# A nanobody against the strand face of a DUF1885 protein

An exposed β-sheet poses an awkward chemical problem. Its greasy side chains lie among polar and charged ones, so a binder has to cover the former without stripping the latter of water and leaving them unpaired. The site here was such a patch of strands and adjoining loops, on a DUF1885 family protein from Bacillales Family X. Incertae Sedis.

Target sequence, possibly one domain of the protein: MPKSAFVRWTPKGDETVDLATLKAALEAYREKLAKTGEQLGWDYAHYAFPYRIEEKEKDGLPYLELVGHDPVMYRRLLMTAQTVDGIGVVQITLPDDATQGDSNKANELARYLARHYQAELLLFNGRVQYFTVGKK

Starting nanobody: QVQLVESGGGLVQAGGSLRLSCAASGFTFPPFNTYWYRQAPGKEREWVAAINLLVDSKEYADSVKGRFTISRDNAKNTVYLQMNSLKPEDTAVYYCYVEAARRYWGQGTQVTVSA

Modelled complex:
């Protein structure tokens, strides 16, 4: 059974929870990694964020597929975003063909997104972490 | 509000069949993973089957493999559990379960299999 992690938060008033805003959050992370690469003098972002982001749909369900540049090391992982009961939810799924590299990056991205949204993170192993710093 | 409503339980003789339904409401999109669990009297709740929409993955507990089939109708936002070749040990309350904004459980449907 493919494993999933969940990033869950209460959206701010007019905050939009959809694939476009999720993709923008991931691209912001890639840009942060690119800034690190400029300071180090090499293309760090290419290796530290080893995916291209594709928007896809299956049976009416829109999702992002992060497709590995090198499928031996990084094959793919899946993400969705929606609001359920007034709670923003990003679900990150490792499909059955995911590599160990995909698993490591999915955990890294899950924590980044949880910080980004100041959210509760339900990890792939069922543990919960809180990134609600400064929330009242 | 999210609601999960199971139906289709009942009394059936051993060797018979039942189809359970789990109708979900309150989601904009169906959640990736939907699970069936069951709980016999005096026993712990146990996992029975799971389905994932994106990767067409279906999994079953060893005790039900080959007899039970999980499926989904996206238009009705409903997950099914087709139970064939039922045995008395399949007697339990069957629950559907979804992980999303929180853990959502249905209220359950009773399946009773007589010898």
């Amino acid at each position: 059974m493919p494993k999933s992690a969940f990033v869950r938060w209460t959206p701010k008033g007019d905050e939009t929870v959809d694939l476009a805003t999720l993709k923008a959050a991931l691209e912001a992370y890639r840009e942060k990694l690119a800034k690190t690469g400029e300071q180090l003098g090499w293309d760090y972002a290419h290796y530290a964020f080893p995916y291209r982001i594709e928007e896809k749909e299956k049976d009416g369900l829109p999702y992002l597929e992060l497709v590995g540049h090198d499928p031996v090391m990084y094959r793919r992982l899946l993400m969705t975003a929606q609001t359920v009961d007034g709670i923003g939810v990003v679900q990150i799924t490792l499909p059955d063909d995911a590599t160990q590299g995909d698993s490591n990056k999915a955990n890294e991205l899950a924590r980044y997104l949880a910080r980004h949204y100041q959210a509760e993170l339900l990890l792939f192993n069922g543990r919960v972490q809180y990134f609600t710093v400064g929330k009242k | 509000q999210v609601q999960l409503v199971e139906s289709g339980g009942g009394l059936v003789q051993a060797g018979g069949s039942l189809r359970l339904s789990c109708a979900a409401s309150g989601f904009t999109f169906p959640p990736f993973n939907t699970y069936w669990y069951r709980q016999a009297p005096g026993k712990e709740r146990e996992w029975v089957a799971a389905i994932n929409l994106l990767v067409d993955s279906k999994e079953y507990a060893d005790s039900v493999k080959g007899r039970f089939t999980i499926s989904r109708d996206n238009a009705k936002n409903t997950v099914y559990l087709q139970m064939n070749s039922l045995k008395p040990e399949d007697t339990a309350v069957y629950y559907c379960y979804v992980e999303a904004a929180r853990r959502y459980w249905g209220q359950g449907t009773q399946v009773t299999v007589s010898a």

All structures were modelled, and every verdict on binding was a prediction from the modelled interface, not a measurement. Numbering runs sequentially along each chain rather than by an antibody scheme. Swaps always refer to the binder, and each mutant was made from, and compared with, the parent sequence, meaning the best design up to that point.

## CDR2 and CDR1 around target Leu61

The calculation favored p.Leu53Tyr. In CDR2, the leucine had only grazed target Lys58, whereas the tyrosine lay against target Lys58 and Leu61 and hydrogen-bonded to the Lys58 backbone and to Asp59. A ring with a polar tip plausibly suited this mixed surface. The pose also shifted: binder Phe32 left target Thr80 and Thr93, while binder Pro31 reached Thr80, Gln82 and Gln91. This mutant became the parent sequence.

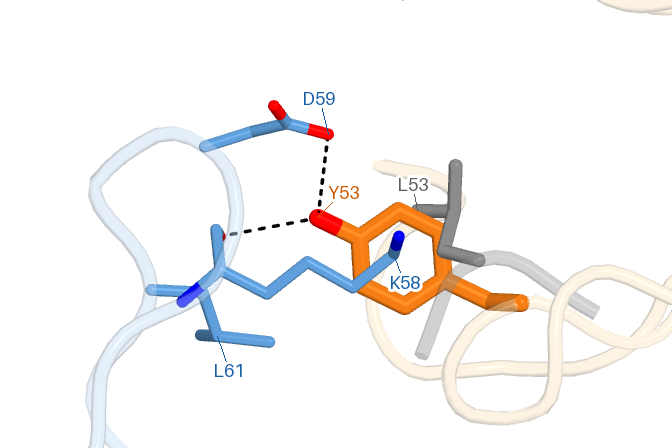
The p.Leu53Tyr swap beside target Lys58, Asp59 and Leu61, with the old side chain gray, the new one orange and target residues blue. Only one of the repeated predictions is pictured each time, with dashes for its possible hydrogen bonds; the description keeps to bonds found in a majority of the models.

In CDR1, p.Pro31Glu was disfavored. Like the proline, the glutamate touched target Leu61, Thr80 and Gln82, and it added a hydrogen bond to Thr80, but the backbone bond to Gln91 disappeared. Losing proline's rigidity and placing a charge beside a leucine may have cost more than the new bond returned. Pro31 stayed.

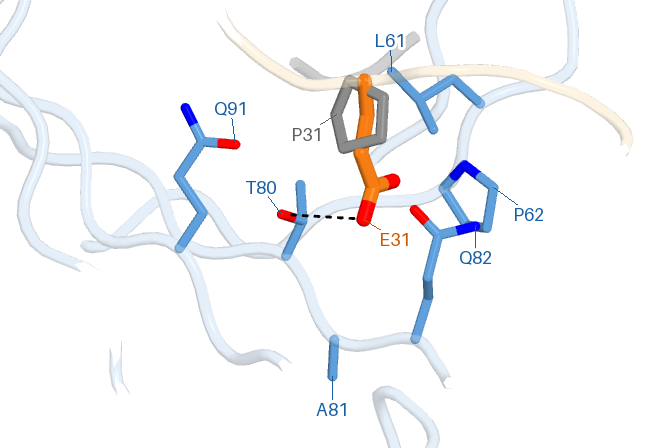
The p.Pro31Glu swap with target Leu61, Thr80, Gln82 and Gln91.

## The CDR3 flank and the CDR2 loop

Combining p.Leu54Phe, p.Arg103Tyr and p.Tyr104Gly was strongly disfavored, and the mutant was dropped. No reliable pose emerged. In the parent sequence, Leu54 of CDR2 had rested on target Lys58, Tyr63 and Leu78, while the two CDR3 residues only skimmed the target. The loss could not be assigned to any one swap.

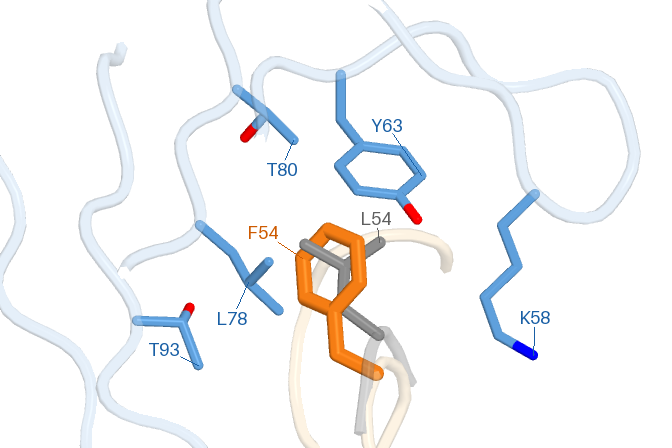
The p.Leu54Phe swap among target Lys58, Tyr63, Leu78, Thr80 and Thr93.

On its own, p.Tyr104Trp was also heavily disfavored. The tyrosine had brushed target Val84 and Asp85, and the indole made fuller contact with Val84, while binder Phe32 lost target Val89. These small changes did not explain so large a drop. Tyr104 was retained, perhaps mattering more to the shape of CDR3 than to direct contact.

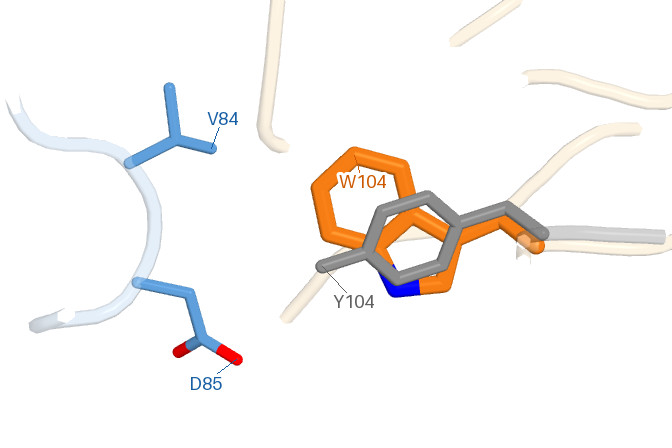
The p.Tyr104Trp swap next to target Val84 and Asp85.

The CDR2 trio p.Leu54Phe, p.Ser57Arg and p.Lys58Thr was favored by the calculation. Phe54 kept the leucine's partners and extended to target Thr80 and Thr93. Where serine had scarcely reached target Asp96, the longer, positive Arg57 formed a salt bridge. Binder position 58 made no lasting contact before or after. Either the broader packing or the charge pair could have helped, and all three swaps entered the parent sequence.

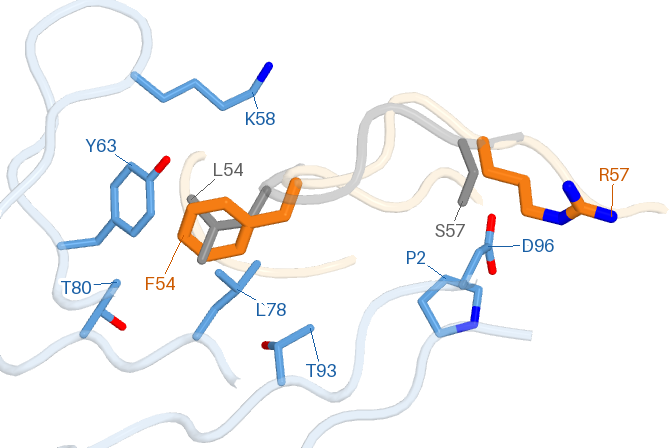
The p.Leu54Phe and p.Ser57Arg swaps with target Tyr63, Leu78, Thr80, Thr93 and Asp96.

Next, p.Arg57Tyr was strongly disfavored. The salt bridge to target Asp96 vanished, and the ring lay instead against target Met1 and Pro2. This single swap suggested that pairing with the aspartate was worth much more than contact with a probably mobile chain end. Arg57 remained.

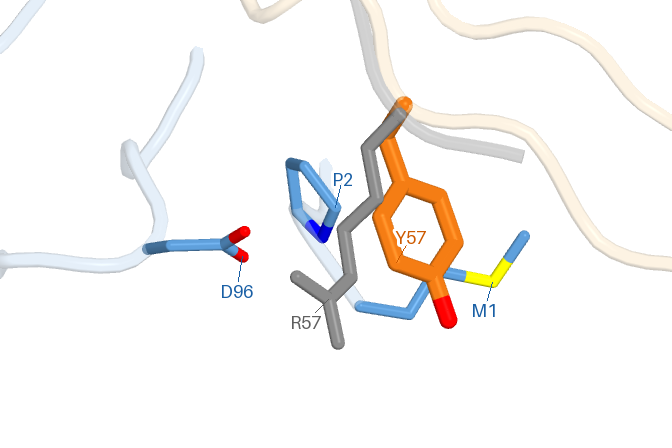
The p.Arg57Tyr swap near target Met1, Pro2 and Asp96.

With p.Phe29Leu, p.Asn52Asp and p.Phe54Leu together, the calculation favored the mutant. Position 29 in CDR1 had no persistent target contact either way. Asn52 had rested on target Pro2, while Asp52 only just reached Lys3. The restored Leu54 covered target Tyr63, Leu78 and Thr80, giving up Lys58 and Thr93. Meanwhile binder Phe27 gained target Val84, and Pro31 regained Gln82. CDR1 may have seated better, though no swap could be credited separately. This became the parent sequence.

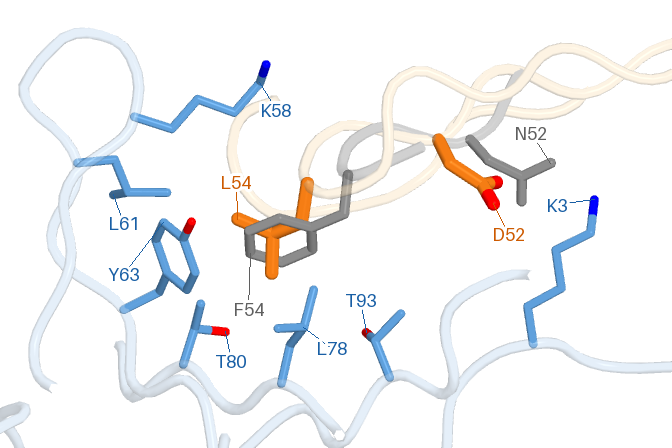
The p.Phe54Leu and p.Asn52Asp swaps with target Lys3, Tyr63, Leu78 and Thr80.

## The target's N-terminal edge and Lys58

A mutant carrying p.Asp52Trp, p.Glu59Trp and p.Ala100Glu was sharply disfavored and set aside. Both CDR2 acids had lain at the fringe of target Lys3. Trp52 now covered target Pro2, Lys3 and Thr93, and Trp59 met Pro2 and Asp96. In CDR3, Glu100 replaced the alanine's backbone hydrogen bond to target Arg8 with a salt bridge and touched Val89. However, binder Glu99 lost Arg8 and Leu122, and Tyr53 lost target Leu61. The new contacts seemed to come at the expense of established ones.

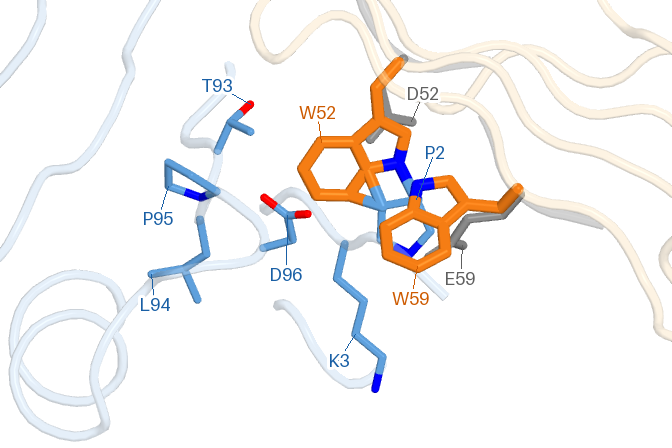
The p.Asp52Trp and p.Glu59Trp swaps with target Pro2, Lys3, Thr93 and Asp96.

The calculation strongly disfavored p.Tyr53His with p.Leu54Gln and p.Tyr104Phe, and could not place this discarded mutant with confidence. Histidine would shorten the reach that Tyr53 had used at target Lys58 and Leu61, and glutamine would bring an amide onto Tyr63 and Leu78. Both were plausible liabilities, although the hydroxyl lost at position 104 could also have mattered.

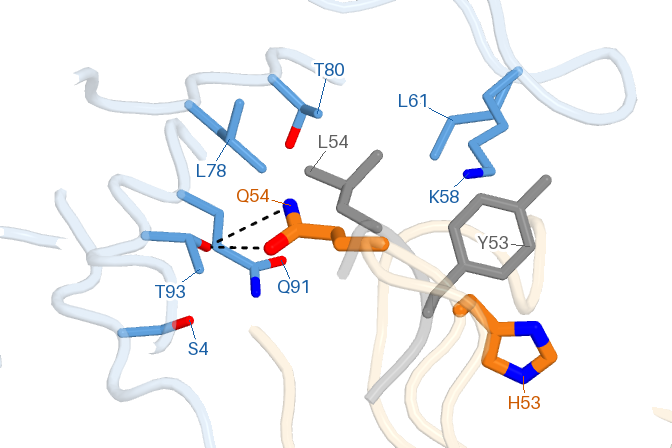
The p.Leu54Gln and p.Tyr53His swaps near target Lys58, Leu61, Leu78 and Thr80.

The set p.Asp52Asn, p.Asp56Ile and p.Tyr104Leu was likewise disfavored by a wide margin and not kept. Asn52 returned to target Pro2, and Leu104 lost the tyrosine's light touch on Val84 and Asp85. Ile56 still lay against target Lys58 but could not replace the aspartate's salt bridge. That lost pairing was the clearest chemical cost, though it was not isolated.

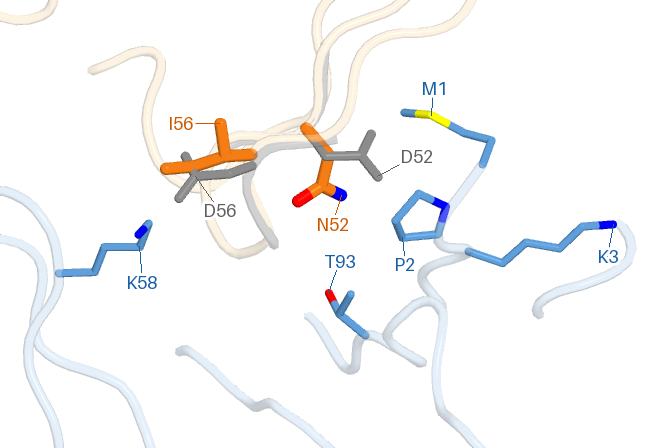
The p.Asp56Ile and p.Asp52Asn swaps with target Pro2, Lys3 and Lys58.

## Target Arg8 and the Tyr63–Leu78 patch

Together, p.Glu59Asp, p.Glu99Gln and p.Ala101Val were strongly disfavored, leaving the parent sequence in place. The shorter acid at binder position 59 fell out of contact. In CDR3, Val101 kept the alanine's target partners, Val84 and Ile87, and added Val89 and a backbone hydrogen bond to Arg8. Neutral Gln99 held target Leu122 but lost Phe6 and the Arg8 salt bridge, which may have outweighed those gains.

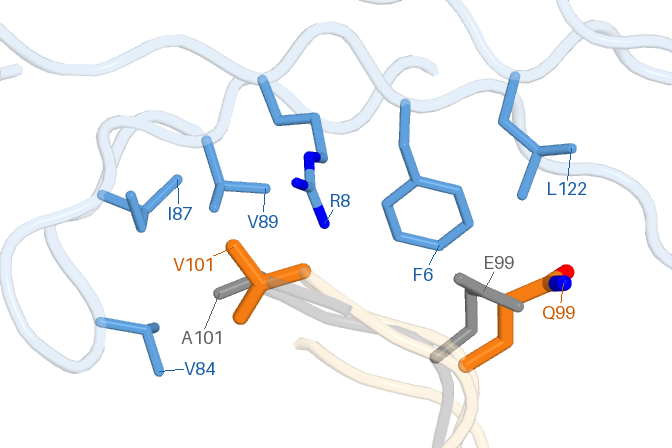
The p.Ala101Val and p.Glu99Gln swaps with target Phe6, Arg8, Val84, Ile87, Val89 and Leu122.

The single swap p.Leu54Trp was disfavored. The indole added target Lys58 and Thr93 to the leucine's Tyr63, Leu78 and Thr80, but binder Asp56 lost its salt bridge to Lys58, and Pro31 lost target Gln82. Since phenylalanine had appeared here in a favored mutant, the likelier problem was excess bulk rather than aromatic character. Leu54 stayed.

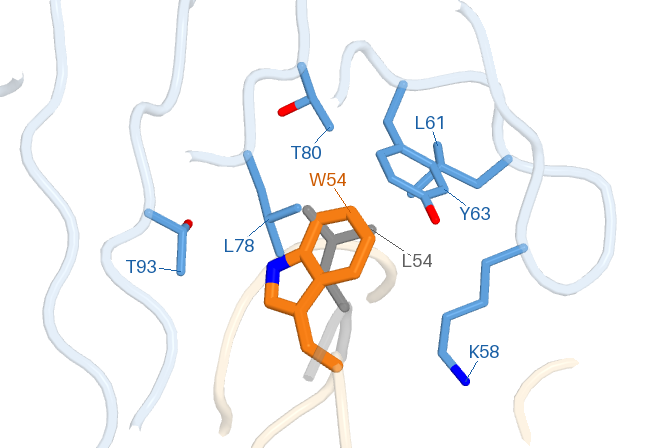
The p.Leu54Trp swap among target Lys58, Tyr63, Leu78, Thr80 and Thr93.

Back in CDR3, p.Ala100Pro was strongly disfavored. The model found no dependable arrangement for the complex. Ala100 had hydrogen-bonded to target Arg8 through its backbone, and proline, which restricts backbone angles and lacks an amide hydrogen, probably disturbed that geometry. The alanine was kept.

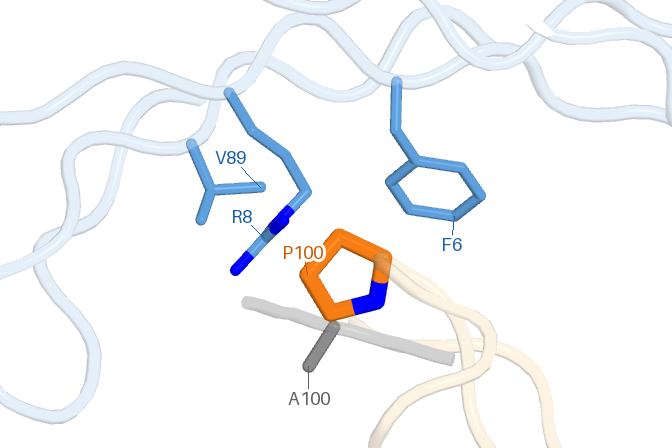
The p.Ala100Pro swap beside target Phe6, Arg8 and Val89.

## Across the three loops

The combination of p.Phe27Trp, p.Val55Asn and p.Glu59Lys was heavily disfavored and went no further. In a shifted pose, Trp27 only grazed target Val84, where phenylalanine had sat firmly, and Asn55 lost the valine's contact with Pro95. Lys59 formed a salt bridge with target Asp96, but binder Arg57 now approached the like-charged target Arg76, and Glu99 lost Arg8. One new charge pair apparently could not offset the wider disruption.

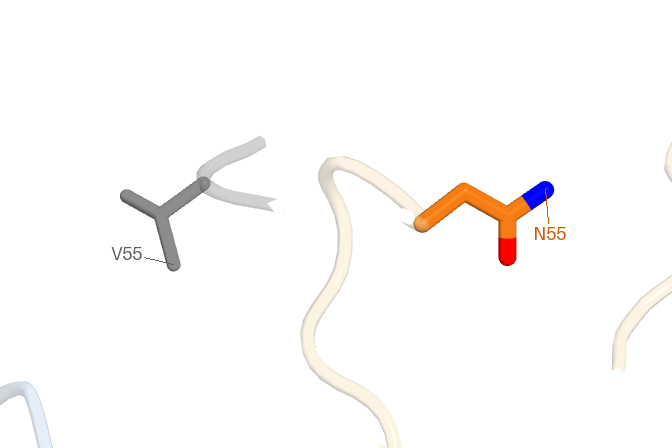
The p.Val55Asn swap, with the old binder laid onto the new pose and no target residue close enough to draw.

Also strongly disfavored, and rejected, was the mutant with p.Leu54Val, p.Asp56Gly and p.Ala101Pro. Its placement was too uncertain to read contacts. It had shortened the side chain on target Tyr63 and Leu78, removed the acid paired with Lys58, and constrained CDR3 beside Val84 and Ile87. Any of these might have been responsible.

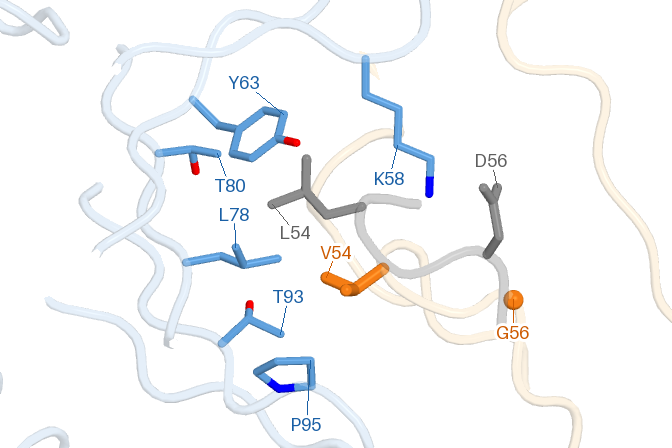
The p.Leu54Val and p.Asp56Gly swaps with target Lys58, Tyr63, Leu78 and Thr80.

For p.Pro30Val, p.Pro31Gln and p.Leu54Asp, the calculation was again strongly unfavorable, and the parent sequence stood. No trustworthy complex was obtained. Pro30 had been marginal at target Leu61, whereas Pro31 had covered Leu61, Thr80 and Gln82. Removing both prolines could have loosened CDR1, and a carboxylate against target Leu78 would be costly to desolvate.

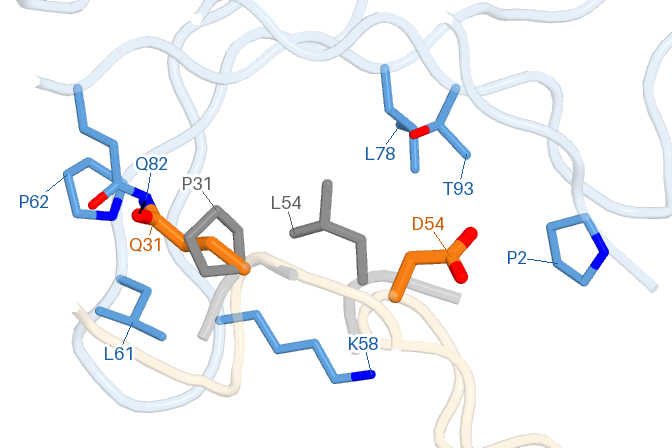
The p.Pro31Gln and p.Leu54Asp swaps near target Leu61, Leu78 and Gln82.

The swaps p.Pro30Ser, p.Leu54His and p.Ala101Ser were strongly disfavored as a group and not adopted. Ser30 remained peripheral to target Leu61. His54 kept target Tyr63 and Leu78 and made a backbone hydrogen bond to Lys58, but lost Thr80. Ser101 kept target Val84 and Ile87 and hydrogen-bonded to the Val84 backbone. The added bonds may not have repaid the burial of polar groups on two greasy patches.

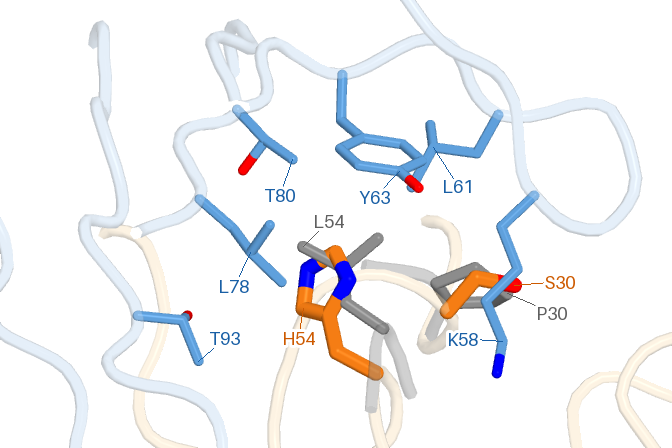
The p.Leu54His and p.Pro30Ser swaps with target Lys58, Leu61, Tyr63, Leu78 and Thr80.

## The assembled interface

The best design was the mutant produced by p.Phe29Leu, p.Asn52Asp and p.Phe54Leu. It differed from the start by p.Phe29Leu, p.Asn52Asp, p.Leu53Tyr, p.Ser57Arg and p.Lys58Thr, with Leu54 restored. The calculation favored it greatly over the starting nanobody and modelled its interface with confidence.

Its sequence: QVQLVESGGGLVQAGGSLRLSCAASGFTLPPFNTYWYRQAPGKEREWVAAIDYLVDRTEYADSVKGRFTISRDNAKNTVYLQMNSLKPEDTAVYYCYVEAARRYWGQGTQVTVSA

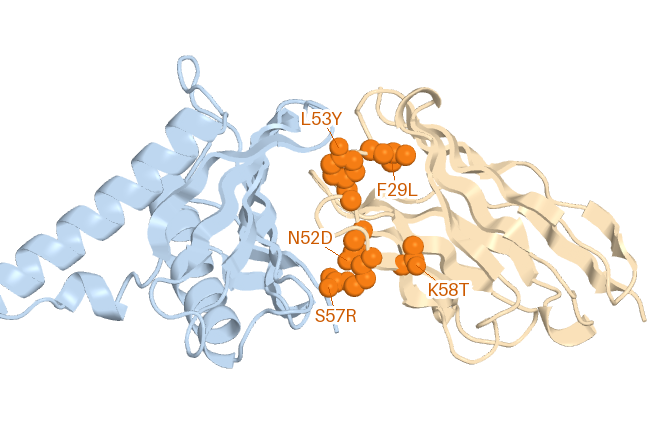
The whole final complex, with the target pale blue, the binder pale orange and side chains that differ from the start as orange spheres.

The predictions favored a binder with moderately sized nonpolar side chains on the strands and matched charges around them. In CDR2, that meant tyrosine at 53 for target Lys58 and Leu61, leucine at 54 for Tyr63, Leu78 and Thr80, and arginine at 57 for Asp96. In CDR1, compact Pro31 suited target Leu61, Thr80 and Gln82, while in CDR3 Ala100 offered its backbone to target Arg8. Each of these positions was tested by a single swap.

Evidence was less direct for binder Asp56 and Glu99, the acids paired with target Lys58 and Arg8, and for the nonpolar Phe27, Val55 and Ala101, which were changed only in combinations. Binder Phe32, lying on target Phe6, Gln82 and Val84, was never varied.

The predictions argued against tryptophan at binder positions 54 or 104, glutamate at 31, tyrosine at 57 and proline at 100, and more tentatively against polar residues at 54 or neutralizing the paired acids. Extra contacts were generally not favored when they came with the loss of an existing salt bridge.